Q: What is the target, and what binder are we starting from?

A: The target is a DUF7716 domain-containing protein from Actinomycetes, possibly just one domain of it, and the design is a 73-residue helical minibinder. All structures and binding effects here are computed, not measured.

Q: I have this target sequence: MEMLLGRVLCTAGELPWTHALFAPPDSRFDDESLPVLVWDVDDVADGATDLPSQASVLGYEYVLGIDDVQSIVANARAQRPGATTADLLLAFQHYLARDAFVVWTR

And this starting binder: NPLIDYKEELKREIRYLIKIIKKLEGSKEYEYYFKKYEEYKEELIFIAENYEYLEKVVEENGFKYGFRRLLRQ

Where do they meet?

A: Binder helices 1 and 2 cover an acidic site that includes target Asp40, Asp67, Asp68 and Asp99. Target loops also offer Trp17, Thr18, Ala100 and Phe101 for packing.

Q: Binder Lys22, in helix 1, rests on target Thr18 and forms a salt bridge with Asp40. Does K22M damage the interface?

A: Yes, predicted binding suffers badly. No reliable pose emerges, probably because methionine offers a long side chain but no charge to pair with the aspartate.

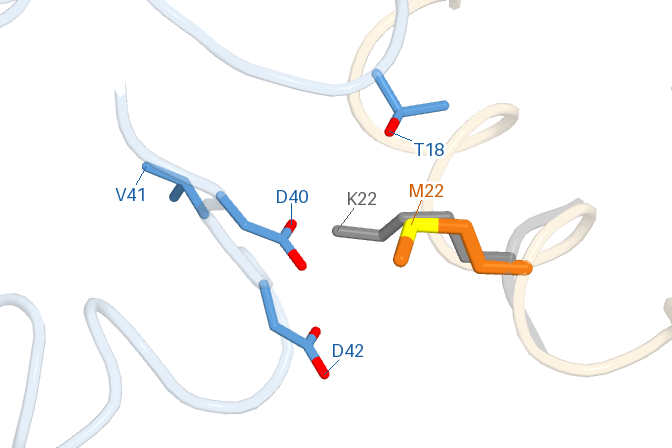
K22M overlaid on the earlier pose by target Thr18, Asp40 and Asp42, with the old side chain gray, the new one orange and target residues blue. In every panel, a dashed line is a polar contact in that particular model; the text goes by what most predictions agree on, which may be fewer bonds.

Q: Binder Tyr37, in helix 2, packs against target Trp17 and hydrogen-bonds to Asp67. Is the effect of Y37H on affinity positive, negative or null?

A: Strongly negative, by prediction. The mutant cannot be placed with confidence; histidine may be too short to serve both partners.

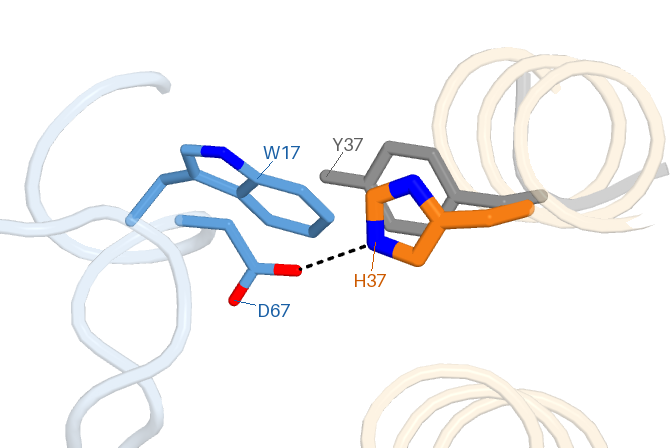
Y37H beside target Trp17 and Asp67.

Q: Binder Leu3 in helix 1 and Tyr40 in helix 2 make no lasting target contact. Would L3I with Y40N hurt the grip?

A: Yes, it is expected to weaken binding. Neither new residue engages the target, and binder Lys41 even gains a hydrogen bond to target Ser71, so the contacts don't explain the decline.

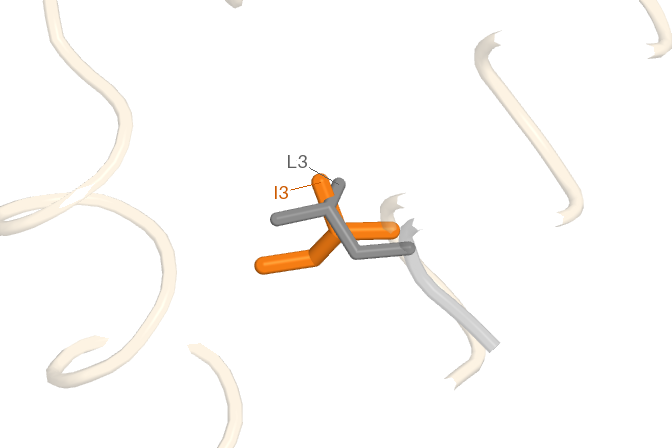
L3I, with no target residue close enough to draw.

Q: Binder Ala48, in helix 2, touches target Phe101, and their backbones share a hydrogen bond. Does A48P damage the interface?

A: Yes, modelled binding suffers severely, with no dependable pose. Proline lacks a backbone NH and distorts helices, so it plausibly disrupts that pairing.

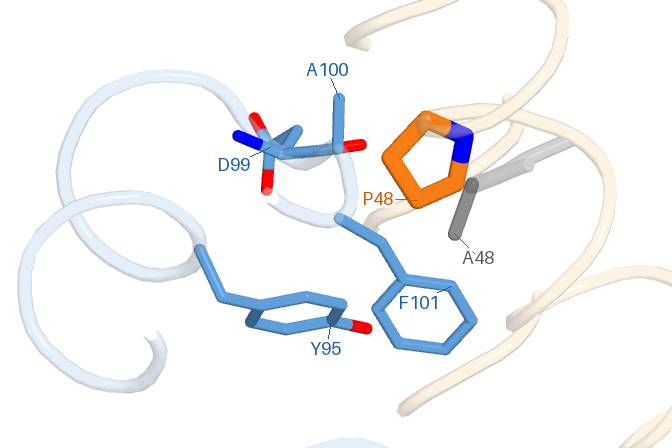
A48P overlaid on the earlier pose near target Ala100 and Phe101.

Q: Binder Arg15 in helix 1 grazes target Tyr62. Binder Lys41 in helix 2 forms salt bridges with target Asp67 and Asp68, also packing against Asp67 and bonding to its backbone. Is R15K with K41H positive, negative or null?

A: The prediction is strongly negative, and the pose is uncertain. A shorter, mostly neutral histidine probably cannot maintain the bridges, though the two substitutions aren't separated.

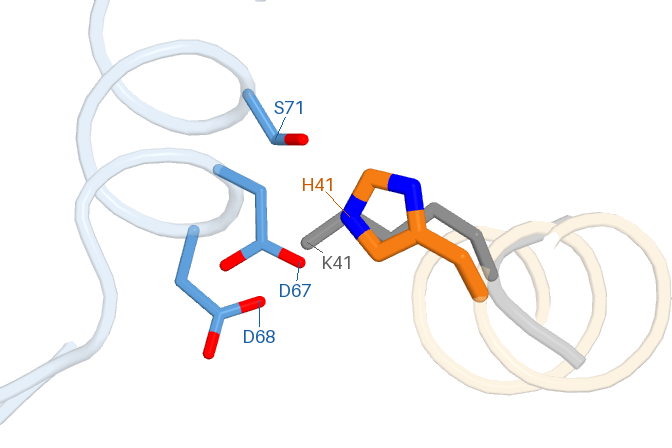
K41H beside target Asp67, Asp68 and Ser71.

Q: Binder Ile45, in helix 2, lies against target Ser71 and Phe101. Would I45N hurt the grip?

A: No, it is predicted to improve it, and this mutant becomes the current lead. Asn45 still touches Phe101 and now hydrogen-bonds to Ser71, suggesting that an amide suits this partly polar spot.

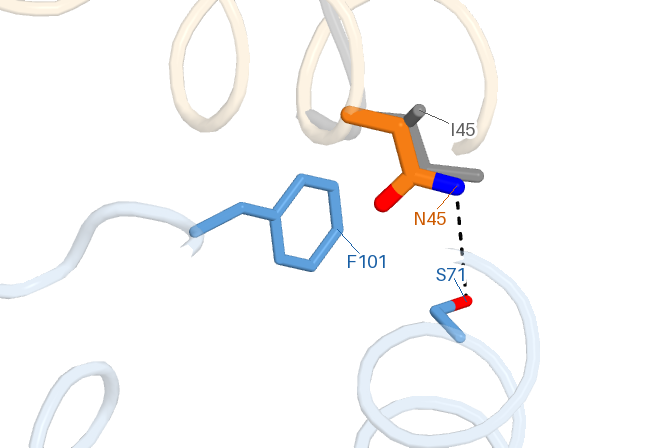
I45N beside target Ser71 and Phe101.

Q: In helix 2, binder Ala48 has its packing and backbone bond with target Phe101, which binder Glu49 now only brushes. Does A48N with E49Q damage the interface?

A: No, predicted binding benefits, and both join the current lead. Asn48 keeps the Phe101 contacts and adds target Ala100, while Gln49 skims target Asn75, Phe101 and Val103. Binder Lys7 loses its packing against target Asp99. The added contact or the removal of a negative charge near an acidic target could be responsible.

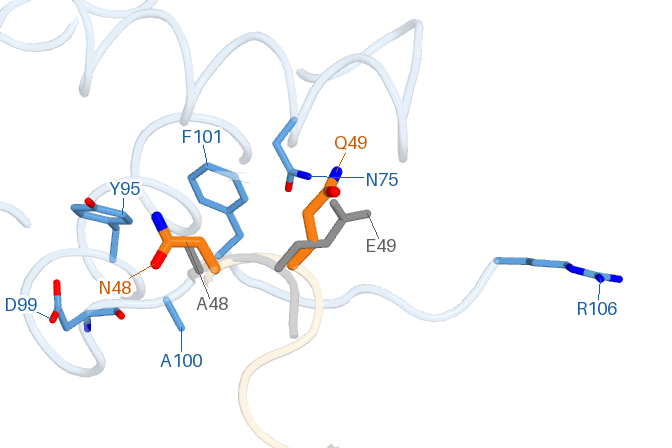
A48N and E49Q near target Asn75, Ala100 and Phe101.

Q: Binder Ile21, in helix 1, leans on target Trp17. Which way does I21Y move affinity, if at all?

A: Sharply down in the prediction, leaving no credible pose. The tyrosine ring may be too bulky for the space beside the tryptophan.

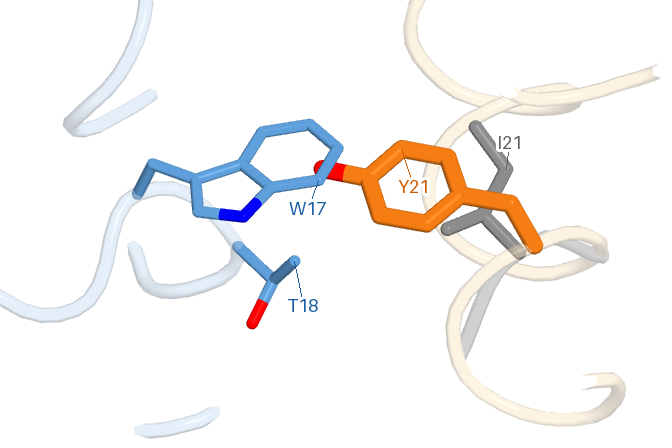
I21Y overlaid on the earlier pose by target Trp17 and Thr18.

Q: In helix 2, binder Glu38 has no persistent target contact, and Tyr51 touches target Ala100. Would E38L with Y51F loosen the grip?

A: No, binding is expected to hold steady, and the current lead stays. Phe51 still meets Ala100, so the hydroxyl appears dispensable.

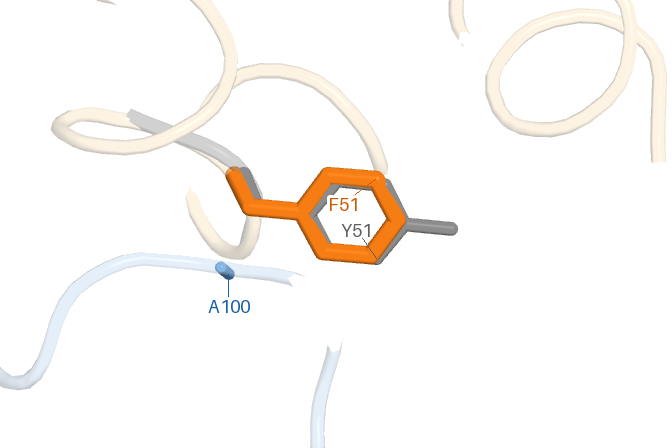
Y51F beside target Ala100.

Q: Binder Phe34, in helix 2, sits against target Trp17. Does F34M harm the interface?

A: No, computed binding holds, though the substitution isn't kept. Met34 also contacts Trp17, suggesting that a flexible hydrophobic chain can replace the ring.

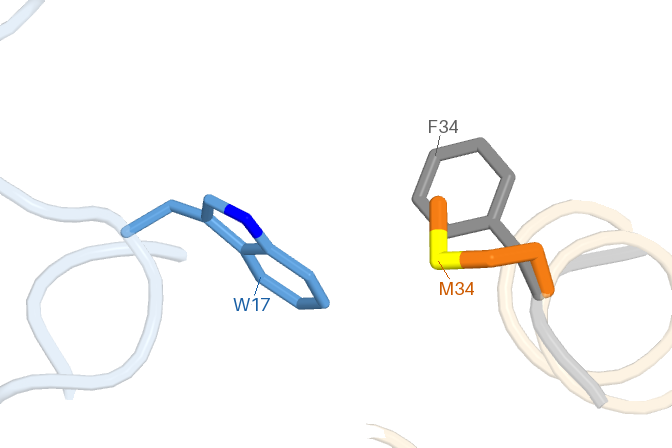
F34M beside target Trp17.

Q: Binder Arg68 and Leu70, in helix 3, have no stable target contact. Is R68I with L70E positive, negative or null?

A: Positive, by prediction, and both enter the current lead. Neither new residue engages the target, so the contacts leave this gain unexplained.

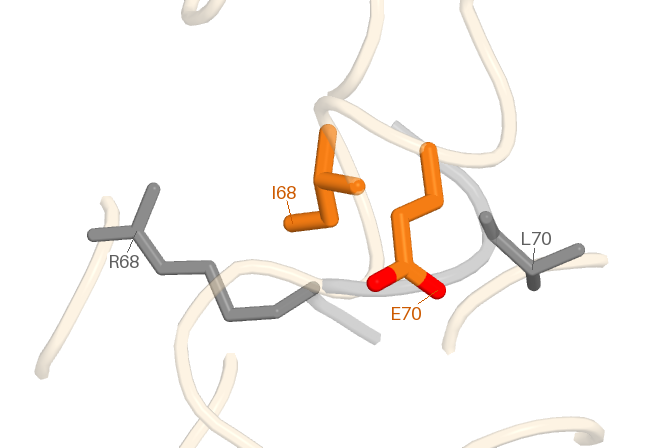
R68I and L70E, with the old binder overlaid on the new pose and no target residue near enough to draw.

Q: Binder Asn48 packs against target Ala100 and Phe101 and makes the backbone bond, while binder Gln49 now rests on Phe101. Would N48L with Q49E hurt the grip?

A: No, modelled binding is about level, and the current lead stands. Those contacts persist and Leu48 adds target Tyr95, while binder Lys19 loses a salt bridge to target Asp42. Gains and losses may cancel.

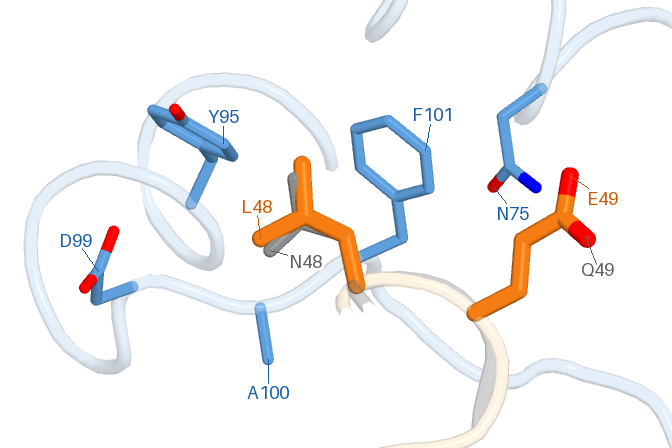
N48L and Q49E near target Tyr95, Ala100 and Phe101.

Q: Binder Lys7, in helix 1, pairs with the charge of target Asp99 and bonds to its backbone; binder Gln49 touches target Phe101. Does K7R with Q49N damage the interface?

A: Yes, predicted binding suffers greatly. Arg7 keeps both interactions and adds packing, and Asn49 adds a hydrogen bond to target Asn75. However, binder Asn48 and Tyr51 both lose target Ala100, which may outweigh those gains. Neither substitution can be blamed alone.

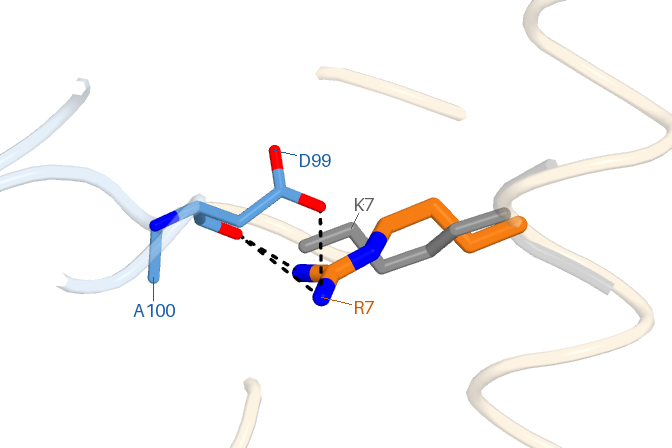
K7R beside target Asp99 and Ala100.

Q: Binder Ile18, in helix 1, nestles against target Trp17 and Thr18. Is I18Y positive, negative or null for affinity?

A: Strongly negative, as computed. Tyr18 keeps both contacts, reaches target Val44 and hydrogen-bonds to the backbones of target Thr18 and Val41. Binder Lys19 loses its bridge to target Asp42, but N48L with Q49E tolerates that loss, so the contacts don't settle the cause. Crowding is one possibility.

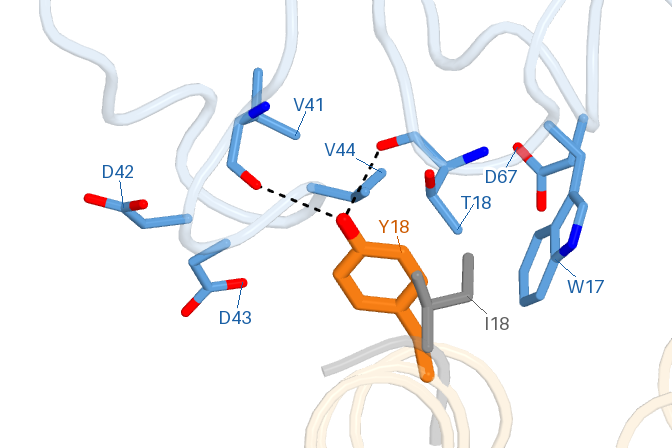
I18Y among target Trp17, Thr18, Val41, Asp42 and Val44.

Q: Binder Phe34 touches target Trp17, and binder Lys41 bridges target Asp67 and Asp68. Would F34H with K41V hurt the grip?

A: Yes, it is predicted to weaken binding greatly, with no settled pose. Valine cannot form salt bridges, and polar histidine may suit Trp17 less well.

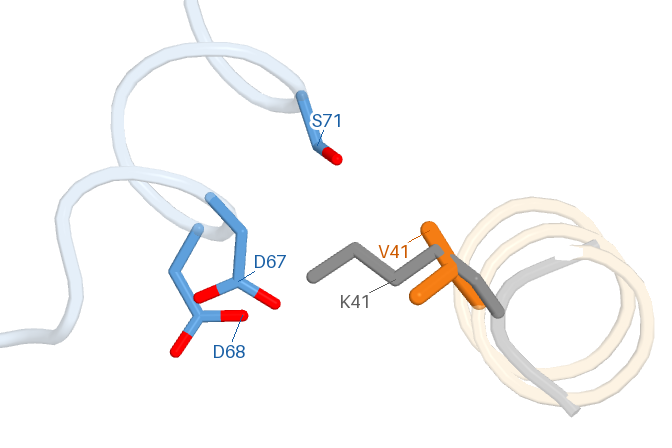
K41V overlaid on the earlier pose by target Asp67, Asp68 and Ser71.

Q: Binder Lys19, in helix 1, pairs with target Asp42, as binder Lys41 does with target Asp67 and Asp68. Does K19I with K41I damage the interface?

A: Yes, computed binding falls steeply, and no trustworthy pose remains. Putting hydrophobic side chains opposite these aspartates probably leaves their charges without partners.

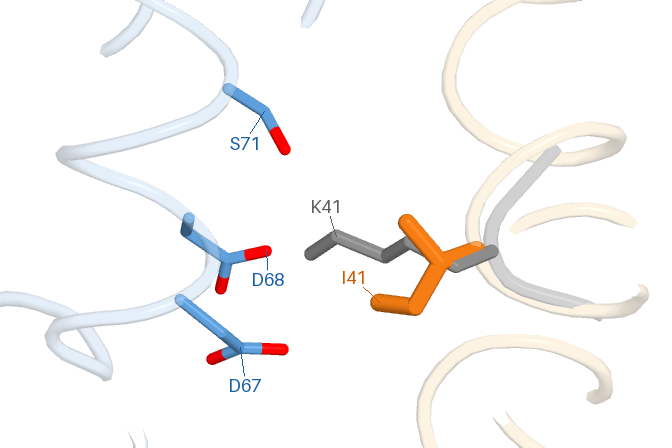
K41I overlaid on the earlier pose by target Asp67, Asp68 and Ser71.

Q: Binder Lys22 touches target Thr18 and now bridges Asp40 and Asp42; binder Tyr37 links target Trp17 and Asp67. What is the effect of K22T with Y37G on affinity?

A: A large predicted loss. Thr22 retains only Thr18, Gly37 has no lasting contact, and binder Lys19 loses its bridge too. Both substitutions probably contribute, given the single mutants at these positions.

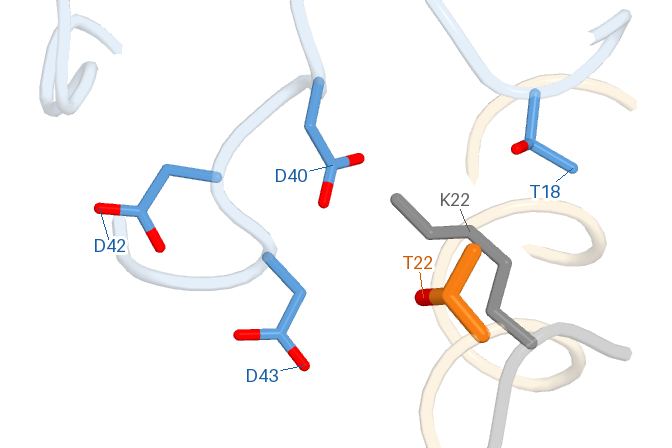
K22T near target Thr18, Asp40 and Asp42.

Q: Binder Lys41 pairs with target Asp67 and Asp68, and binder Asn45 now contacts only target Phe101. Would K41E with N45D hurt the grip?

A: Yes, binding is expected to be far weaker. No convincing pose emerges, probably because the new carboxylates repel the target's aspartates.

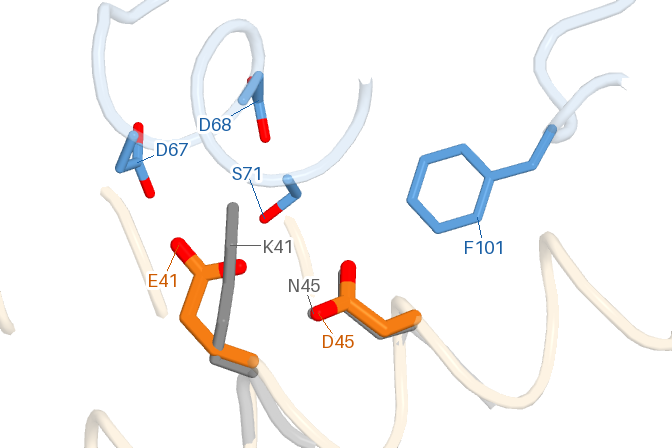
K41E and N45D overlaid on the earlier pose by target Asp67, Asp68, Ser71 and Phe101.

Q: Which design comes out best?

A: The one carrying I45N, A48N, E49Q, R68I and L70E, which is predicted to bind far better than the start and has a confidently modelled interface.

Its sequence is: NPLIDYKEELKREIRYLIKIIKKLEGSKEYEYYFKKYEEYKEELNFINQNYEYLEKVVEENGFKYGFIRELRQ

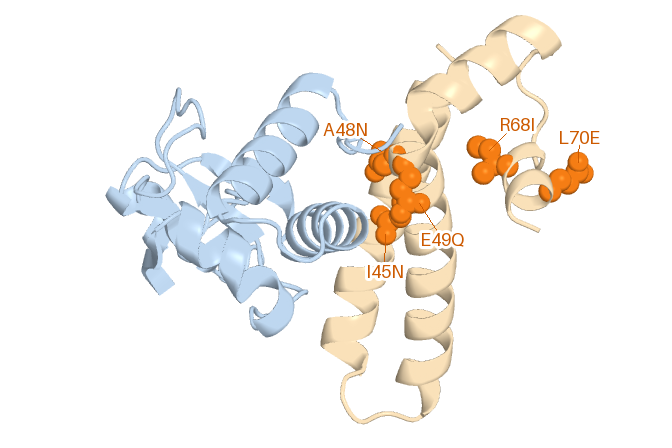
The final complex, with the target pale blue, the binder pale orange and side chains changed from the start as orange spheres.

Q: What does this target want from a binder?

A: The predictions favor positive charges facing its aspartates: binder Lys22 at target Asp40 and Asp42, and binder Lys41 at target Asp67 and Asp68. Every mutant lacking Lys41 fares far worse, although each carries a second substitution. Binder Lys7 and Lys11 pair with target Asp99, while the bridge from binder Lys19 seems less essential.

Around target Trp17, they favor binder Ile18, Ile21 and Tyr37, with phenylalanine or methionine at 34. Near target Ala100 and Phe101, they favor asparagine at binder position 45, a residue at 48 that preserves the backbone bond, as in Asn48 with Gln49 or Leu48 with Glu49, and either tyrosine or phenylalanine at 51.

On the binder, they argue against tyrosine at 18 or 21, histidine at 37, proline at 48, the combination of K7R and Q49N, and uncharged or acidic replacements for the key lysines. Extra contacts alone do not ensure better predicted binding.